User: How can a nanobody grip a helical surface where greasy side chains lie among acidic ones? The target is acyl carrier protein from a Micrarchaeota archaeon.

Target: MDKKEVEKKVKGVVADVFDVSVKKLTPETDFVDDLHAKSMEIVELLAALEMEFGFRIPQRGVRDNRTVGQAVEYMYKRAKKLKK

Starting nanobody: QVQLVESGGGSVQAGGSLRLSCAASGYTGGILVFGWFRQAPGKEREGVAALVPERGRTYYADSVKGRFTVSLDNAKNTVYLQMNSLKPEDTALYYCAAIQDTGPYLDPADVYEYWGQGTQVTVSA

The two are predicted to dock like this:
């Protein structure tokens, strides 16, 4: 799975969870500051990403990645390591 | 303390169906997410399906989309996983898990705080 595929999957999930257009998402979009994420949305995002990619996401993977771009990079590196 | 008890596992031939149940009890707060996970021998535990009760949203792994359906019976506090068109690749120990709304932030180790003991599903060719 190349990085463009990962980006498309992540942005699709984010757009769905937060009810926003995928076109409004940039690598700098911050989940808390820009999308107004609270605990509920973060938990739903995590659950959706785990299902979309088929692997578990540790809590630090959530805590350390505040923007869409950071989430894409994290998911790409993890998917590459697990050879999905 | 939250308890999750899975049932409904068993052996079935490819193309068959099974329905798993996960009875939840002992919680005082709302459940944010119910998840179904599975683990085949020698593999990492993977996500199968998730249900977000408050929004009525469901999410599925690509490998099970169109074949598996997750649902919730609020009156019984029971989550179901209907598994249709089963394949040998679906053979695994299936776990129910839950995230409860009791903390300000995610747990240091894992967001899912509660796990069942698992129920075995075996699909023969």
């Amino acid at each position: 799975m190349d990085k463009k595929e990962v980006e498309k999957k992540v942005k699709g999930v984010v757009a769905d969870v937060f009810d926003v257009s995928v076109k409004k998402l940039t690598p700098e979009t911050d989940f808390v500051d820009d999308l107004h994420a609270k605990s509920m949305e973060i938990v739903e995002l995590l659950a959706a990403l785990e299902m979309e990619f088929g692997f578990r996401i540790p809590q630090r993977g959530v805590r350390d990645n505040r923007t869409v771009g950071q989430a894409v990079e994290y998911m790409y590196k993890r998917a590459k390591k697990l050879k999905k | 303390q939250v308890q999750l008890v899975e049932s409904g596992g068993g052996s079935v031939q490819a193309g068959g169906s099974l329905r798993l149940s996960c009875a939840a009890s002992g919680y005082t707060g709302g459940i944010l997410v119910f998840g179904w996970f599975r683990q085949a021998p020698g593999k990492e535990r993977e996500g199968v399906a998730a249900l977000v009760p408050e929004r009525g949203r469901t999410y599925y792994a690509d490998s099970v989309k169109g074949r598996f359906t997750v649902s919730l019976d609020n009156a019984k506090n029971t989550v179901y996983l209907q598994m249709n068109s089963l394949k040998p690749e679906d053979t695994a120990l299936y776990y129910c898990a839950a995230i409860q709304d009791t903390g300000p932030y995610l747990d240091p180790a894992d967001v899912y705080e509660y796990w069942g003991q698992g129920t075995q599903v075996t699909v023969s060719a």

Model: It has to cover nonpolar atoms without stranding charges away from water. All structures and outcomes here are computed, not measured. Numbering is sequential, not an antibody scheme. Replacements are in the binder, and the residues they touch are the target's. Each mutant is compared with the reference, the best design so far.

User: Val52 touches target Glu44, Arg55 pairs with Asp19 and Glu44, and Leu106 has no steady partner. Would Val52→Ile, Arg55→Gln and Leu106→Phe make the complex more or less stable?

Model: Much less stable, as predicted here. Ile52 adds target Met40 and Phe106 reaches Val62, but Gln55 forms no salt bridges, which may outweigh those gains.

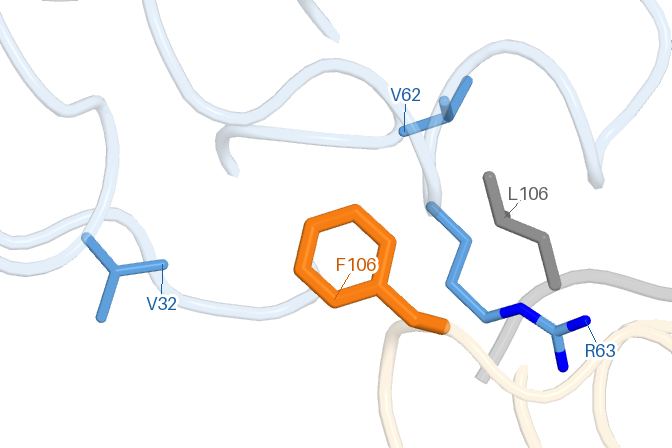
Leu106→Phe near target Val32, Val62 and Arg63, with the old side chain gray, the new orange and the target blue. Throughout, dashed lines are the polar contacts of just the one model drawn; the text counts only contacts that most of the models share.

User: Asp107 makes a backbone hydrogen bond to target Gln59. Do Val52→Tyr and Asp107→Gly make the binder stickier?

Model: No, it is predicted to be far less sticky. No reliable pose emerges, so contacts cannot explain why.

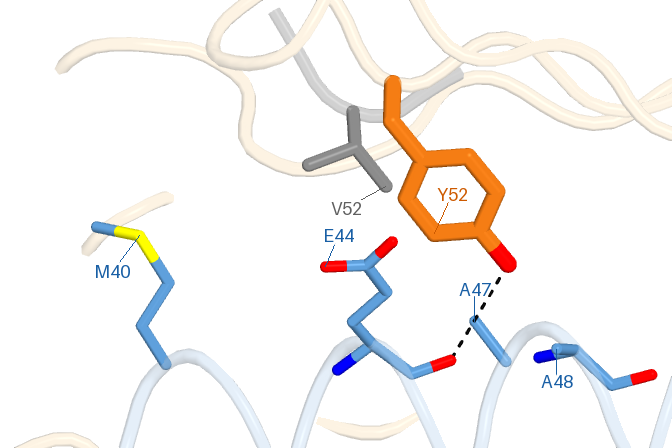
Val52→Tyr with target Met40, Glu44, Ala47 and Ala48.

User: Glu54 grazes target Met40, and Asp101 has no lasting contact. Would a mutant with Glu54→Arg, Asp101→Asn and Asp107→Ser bind less well?

Model: No, it is predicted to bind better and becomes the reference. Arg54 rests against Met40, while Asn101 and Ser107 hold nothing steadily. Shedding negative charge plausibly suits this acidic surface, though no replacement is isolated.

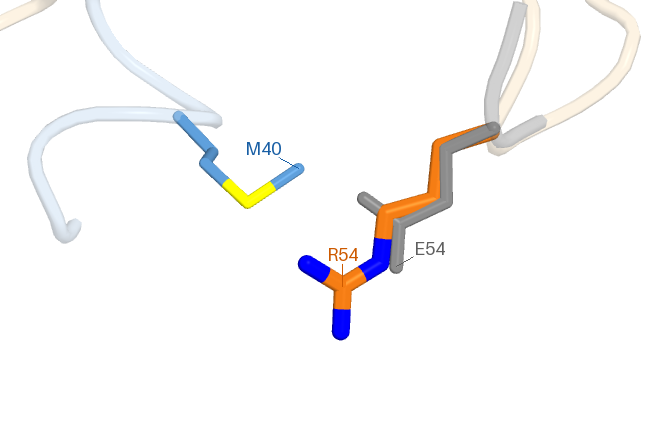
Glu54→Arg beside target Met40.

User: Leu32 lies against target Met40, and Val52 against Glu44. True or false: Leu32→His with Val52→Leu would favor binding.

Model: True, in the model, and both carry forward. Each keeps its partner, while binder Arg54 gains bonds to Glu44 and the Val17 backbone. The benefit may come from how the neighboring loop settles.

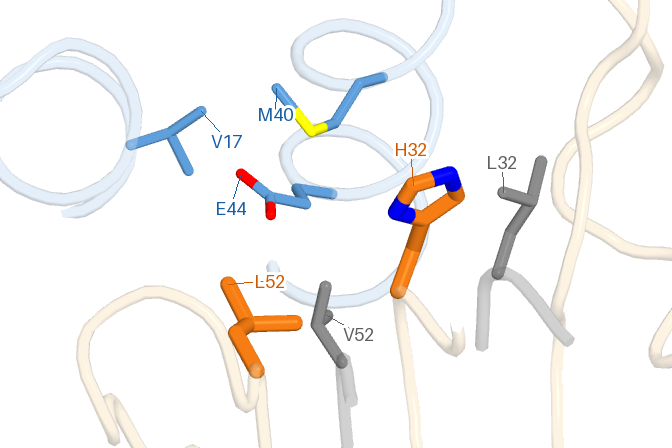
Leu32→His and Val52→Leu with target Val17, Met40 and Glu44.

User: Tyr59 spans target Val13, Asp16, Ala48, Met51 and Glu52, hydrogen bonding to Asp16. Leu106 brushes Ile42 and Gln59. Would Tyr59→Asp and Leu106→Ile raise or lower stability?

Model: Predicted stability falls sharply, and the pose is uncertain. Putting a carboxylate in place of a broad ring, near two target acids, is a likely cause.

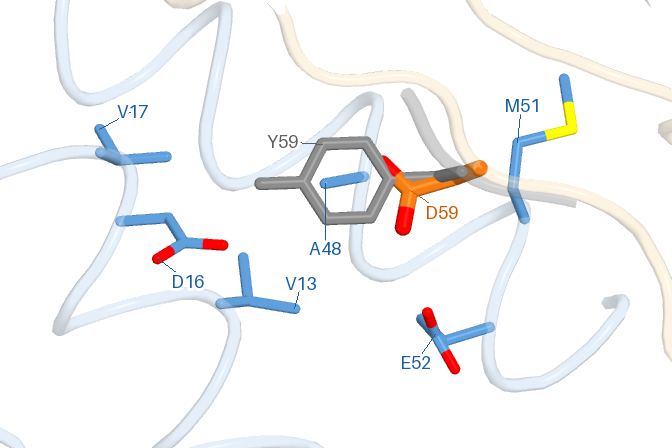
Tyr59→Asp with target Asp16, Met51 and Glu52.

User: Arg55 pairs with target Asp19, and Pro108 skims Gln59. Do Arg55→Lys, Tyr59→Ile and Pro108→Leu make the binder stickier?

Model: No, far less sticky, by prediction. Lys55 bonds to the Val17 backbone, and Leu108's backbone to Gln59. Ile59 keeps only Ala48 and Met51, suggesting that greasiness cannot substitute for tyrosine's reach.

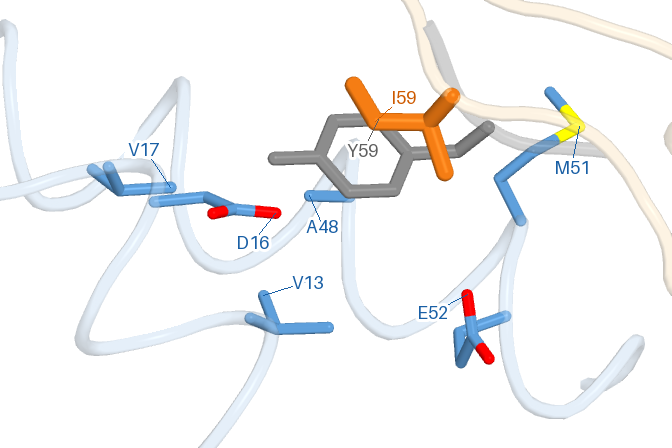
Tyr59→Ile with target Val13, Ala48 and Met51.

User: Leu52 touches target Glu44, and Arg54 holds Val17, Met40 and Glu44. Would Leu52→Phe, Arg54→His and Tyr59→Arg weaken binding?

Model: Yes, computed binding is much weaker. Phe52 adds Ala47 and Ala48, and Arg59 pairs with Asp16 and Glu52. However, His54 disengages and position 59 loses Val13 and Met51, packing that salt bridges may not repay.

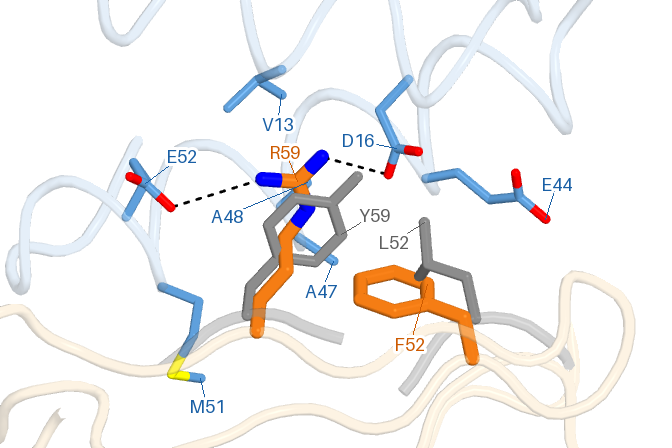
Tyr59→Arg and Leu52→Phe with target Asp16, Glu44, Ala48 and Glu52.

User: His32 rests on target Met40. True or false: His32→Trp with Tyr59→Val would favor binding.

Model: False; the pair is predicted to disfavor it strongly. Trp32 adds Ser39 and Val43, but Val59 loses Val13 and Asp16, probably being too short to span the patch.

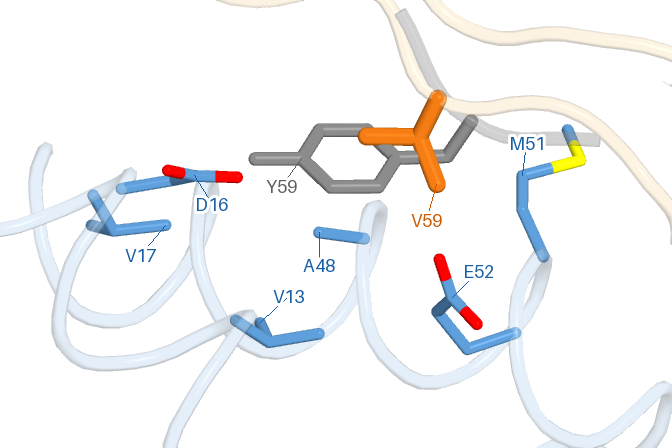
Tyr59→Val with target Val13, Asp16 and Met51.

User: Ala50 touches target Met51. With Ala50→Gly, Arg54→Tyr and Tyr59→Asn, is the complex more or less stable?

Model: Far less stable in the model, with no dependable pose. Thinner packing around Met51 is one possible reason.

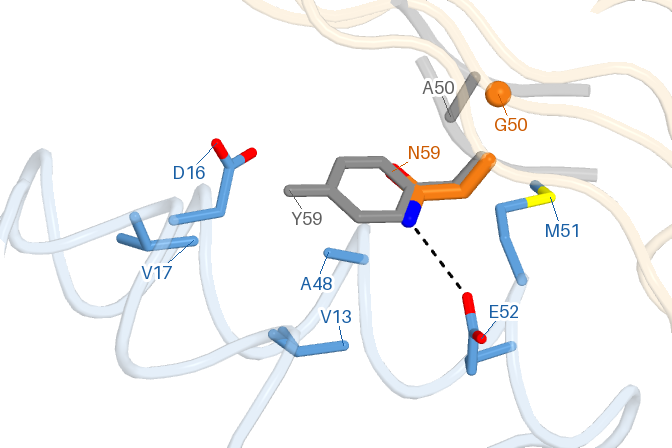
Tyr59→Asn and Ala50→Gly with target Asp16, Ala48 and Met51.

User: Arg57 pairs with target Asp16, and Asp110 grazes Arg56. Do Arg57→Ala, Tyr59→Arg and Asp110→Arg make the binder stickier?

Model: No, it is expected to be much less sticky. Arg59 pairs with Asp16 and Glu52 but leaves Ala48 and Met51, Ala57 cannot form a salt bridge, and Arg110 finds no steady partner. Positive charge apparently needs the right location.

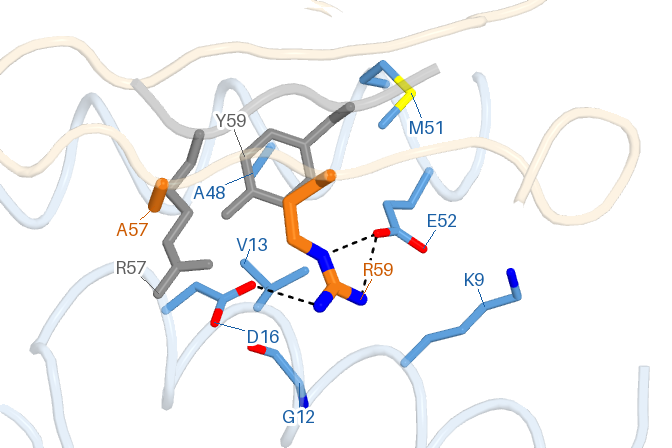
Tyr59→Arg and Arg57→Ala with target Gly12, Val13, Asp16 and Glu52.

User: Val33 touches target Ala47, and Pro104 brushes Ser39. Would a mutant with Val33→Ile, Arg54→Phe and Pro104→Met bind less well?

Model: Yes, far less well, by prediction. Ile33 adds Val43 and Glu44, Met104 stays peripheral, and Phe54 loses arginine's contacts. A nonpolar ring may suit that acidic neighborhood poorly, or Ile33 may crowd the interface.

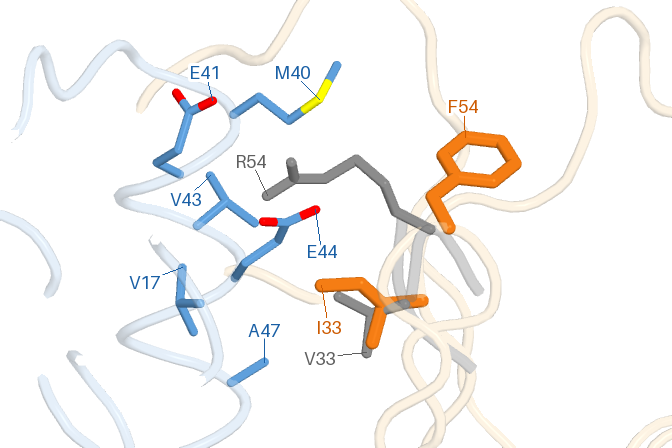
Val33→Ile and Arg54→Phe with target Met40, Val43, Glu44 and Ala47.

User: Ala109 has no regular partner. True or false: Arg54→Asn with Ala109→Gly would favor binding.

Model: True, the model says, and this mutant becomes the reference. Asn54 only skims Met40 and Glu44, but binder Arg55 gains Val17 and a salt bridge to Glu41, and Gly109's backbone bonds to target Arg56. These contacts may compensate for the lost arginine.

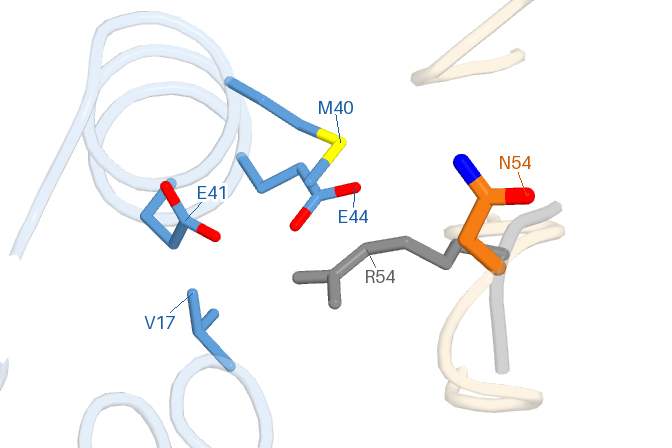
Arg54→Asn with target Val17, Met40, Glu41 and Glu44.

User: Asp110 now pairs with target Arg56, and Tyr112 grazes Ala47. Would Asp110→Glu and Tyr112→Phe raise or lower stability?

Model: Computed stability drops greatly. Glu110 keeps the salt bridge and Phe112 settles on Ala47, but binder Thr102 and Gly109 lose their backbone bonds to the target. Even conservative replacements may unsettle this loop, CDR3.

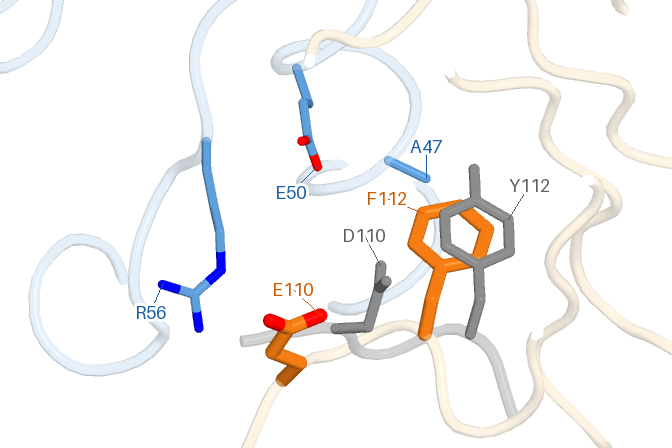
Asp110→Glu and Tyr112→Phe with target Ala47, Glu50 and Arg56.

User: His32 touches target Met40, Asn54 skims Met40 and Glu44, and Pro108 brushes Arg56. Do His32→Leu, Asn54→Arg and Pro108→His make the binder stickier?

Model: Yes, it is predicted to be stickier, and all three are kept. Leu32 covers Met40, Val43 and Glu44, Arg54 pairs with Glu41 and Glu44, and His108 remains marginal. Two replacements restore earlier residues, so their value probably depends on their surroundings.

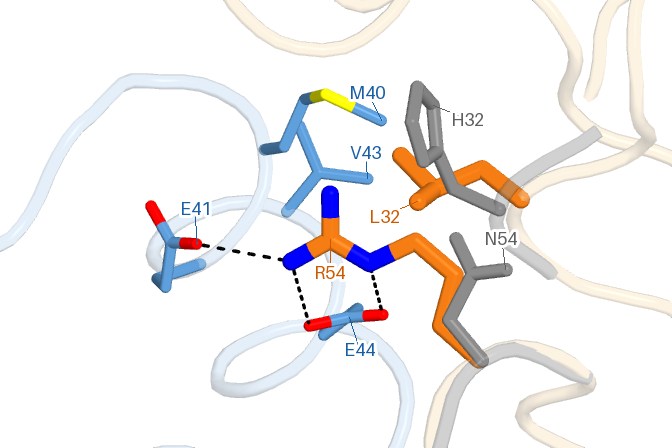
His32→Leu and Asn54→Arg with target Met40, Glu41, Val43 and Glu44.

User: Arg55 now holds target Val17, Glu41 and Glu44, and Tyr59 keeps its patch. Would Arg55→Lys with Tyr59→Asn weaken binding?

Model: Yes, modelled binding is far weaker, and the pose shifts. Lys55 retains only the bond to Val17's backbone, while Asn59 bonds to Glu52 but loses Val13 and Asp16. Either loss could be responsible.

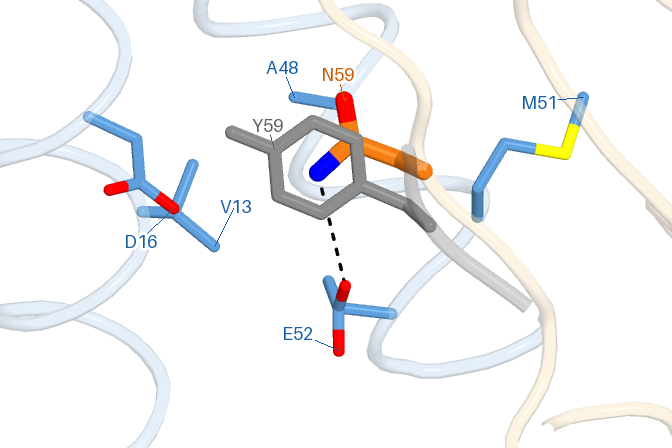
Tyr59→Asn with target Val13, Asp16 and Glu52.

User: Leu52 touches target Glu44, and Gly109 now just grazes Arg56. True or false: Leu52→Ile with Gly109→Asp would favor binding.

Model: False; predicted binding suffers greatly. Ile52 still touches Glu44, Asp109 has no steady partner, and binder Tyr59 loses packing against Val13 and Glu52. Branching near the backbone or the added acid may disturb the fit.

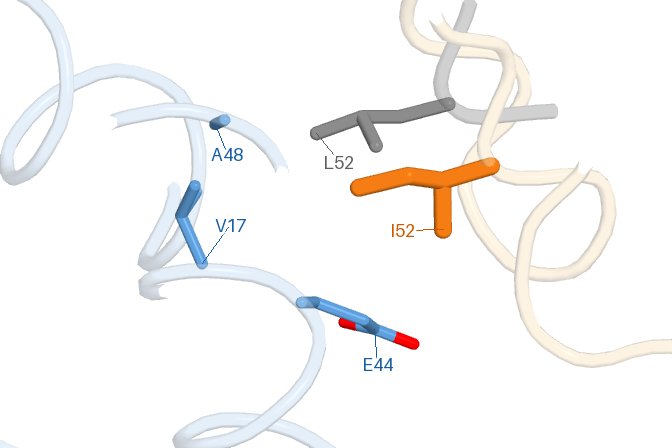
Leu52→Ile with target Val17, Glu44 and Ala48.

User: Which design is best overall?

Model: The current reference, predicted to bind far better than the start, with a confidently modelled interface. It carries Val52→Leu, Glu54→Arg, Asp101→Asn, Asp107→Ser, Pro108→His and Ala109→Gly.

Sequence: QVQLVESGGGSVQAGGSLRLSCAASGYTGGILVFGWFRQAPGKEREGVAALLPRRGRTYYADSVKGRFTVSLDNAKNTVYLQMNSLKPEDTALYYCAAIQNTGPYLSHGDVYEYWGQGTQVTVSA

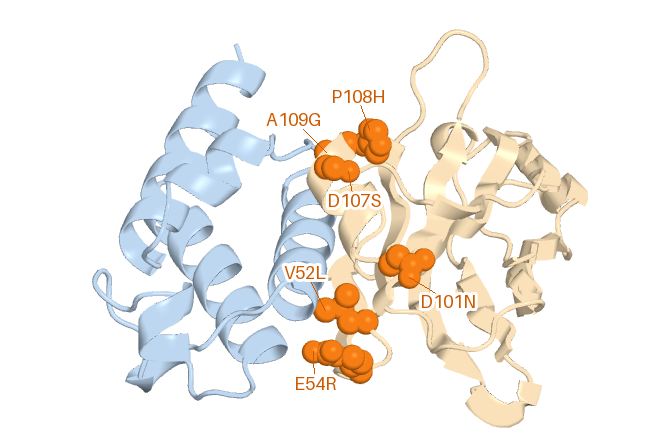
The final complex, with the target pale blue, the binder pale orange and changed side chains as orange spheres.

User: What does this target want from a binder?

Model: The predictions favor nonpolar packing bordered by positive charge. Binder Tyr59 spans target Val13, Ala48 and Met51 while hydrogen bonding to Asp16. Every mutant replacing it fares far worse, though each has other replacements too. Binder Leu32, Val33, Ala50 and Leu52 lay modest aliphatic side chains along the target from Met40 to Met51.

Binder Arg54 and Arg55 meet target Glu41 and Glu44, and binder Arg57 meets Asp16, although position 54 can also accept asparagine. In CDR3, Thr102, Tyr105 and Leu106 cover target Val43, while Asp110 pairs with target Arg56.

The predictions argue against losing Tyr59 or Arg55 and, more tentatively, against isoleucine at 52, aromatic rings at 52 or 54, and extra CDR3 acids that have no partner.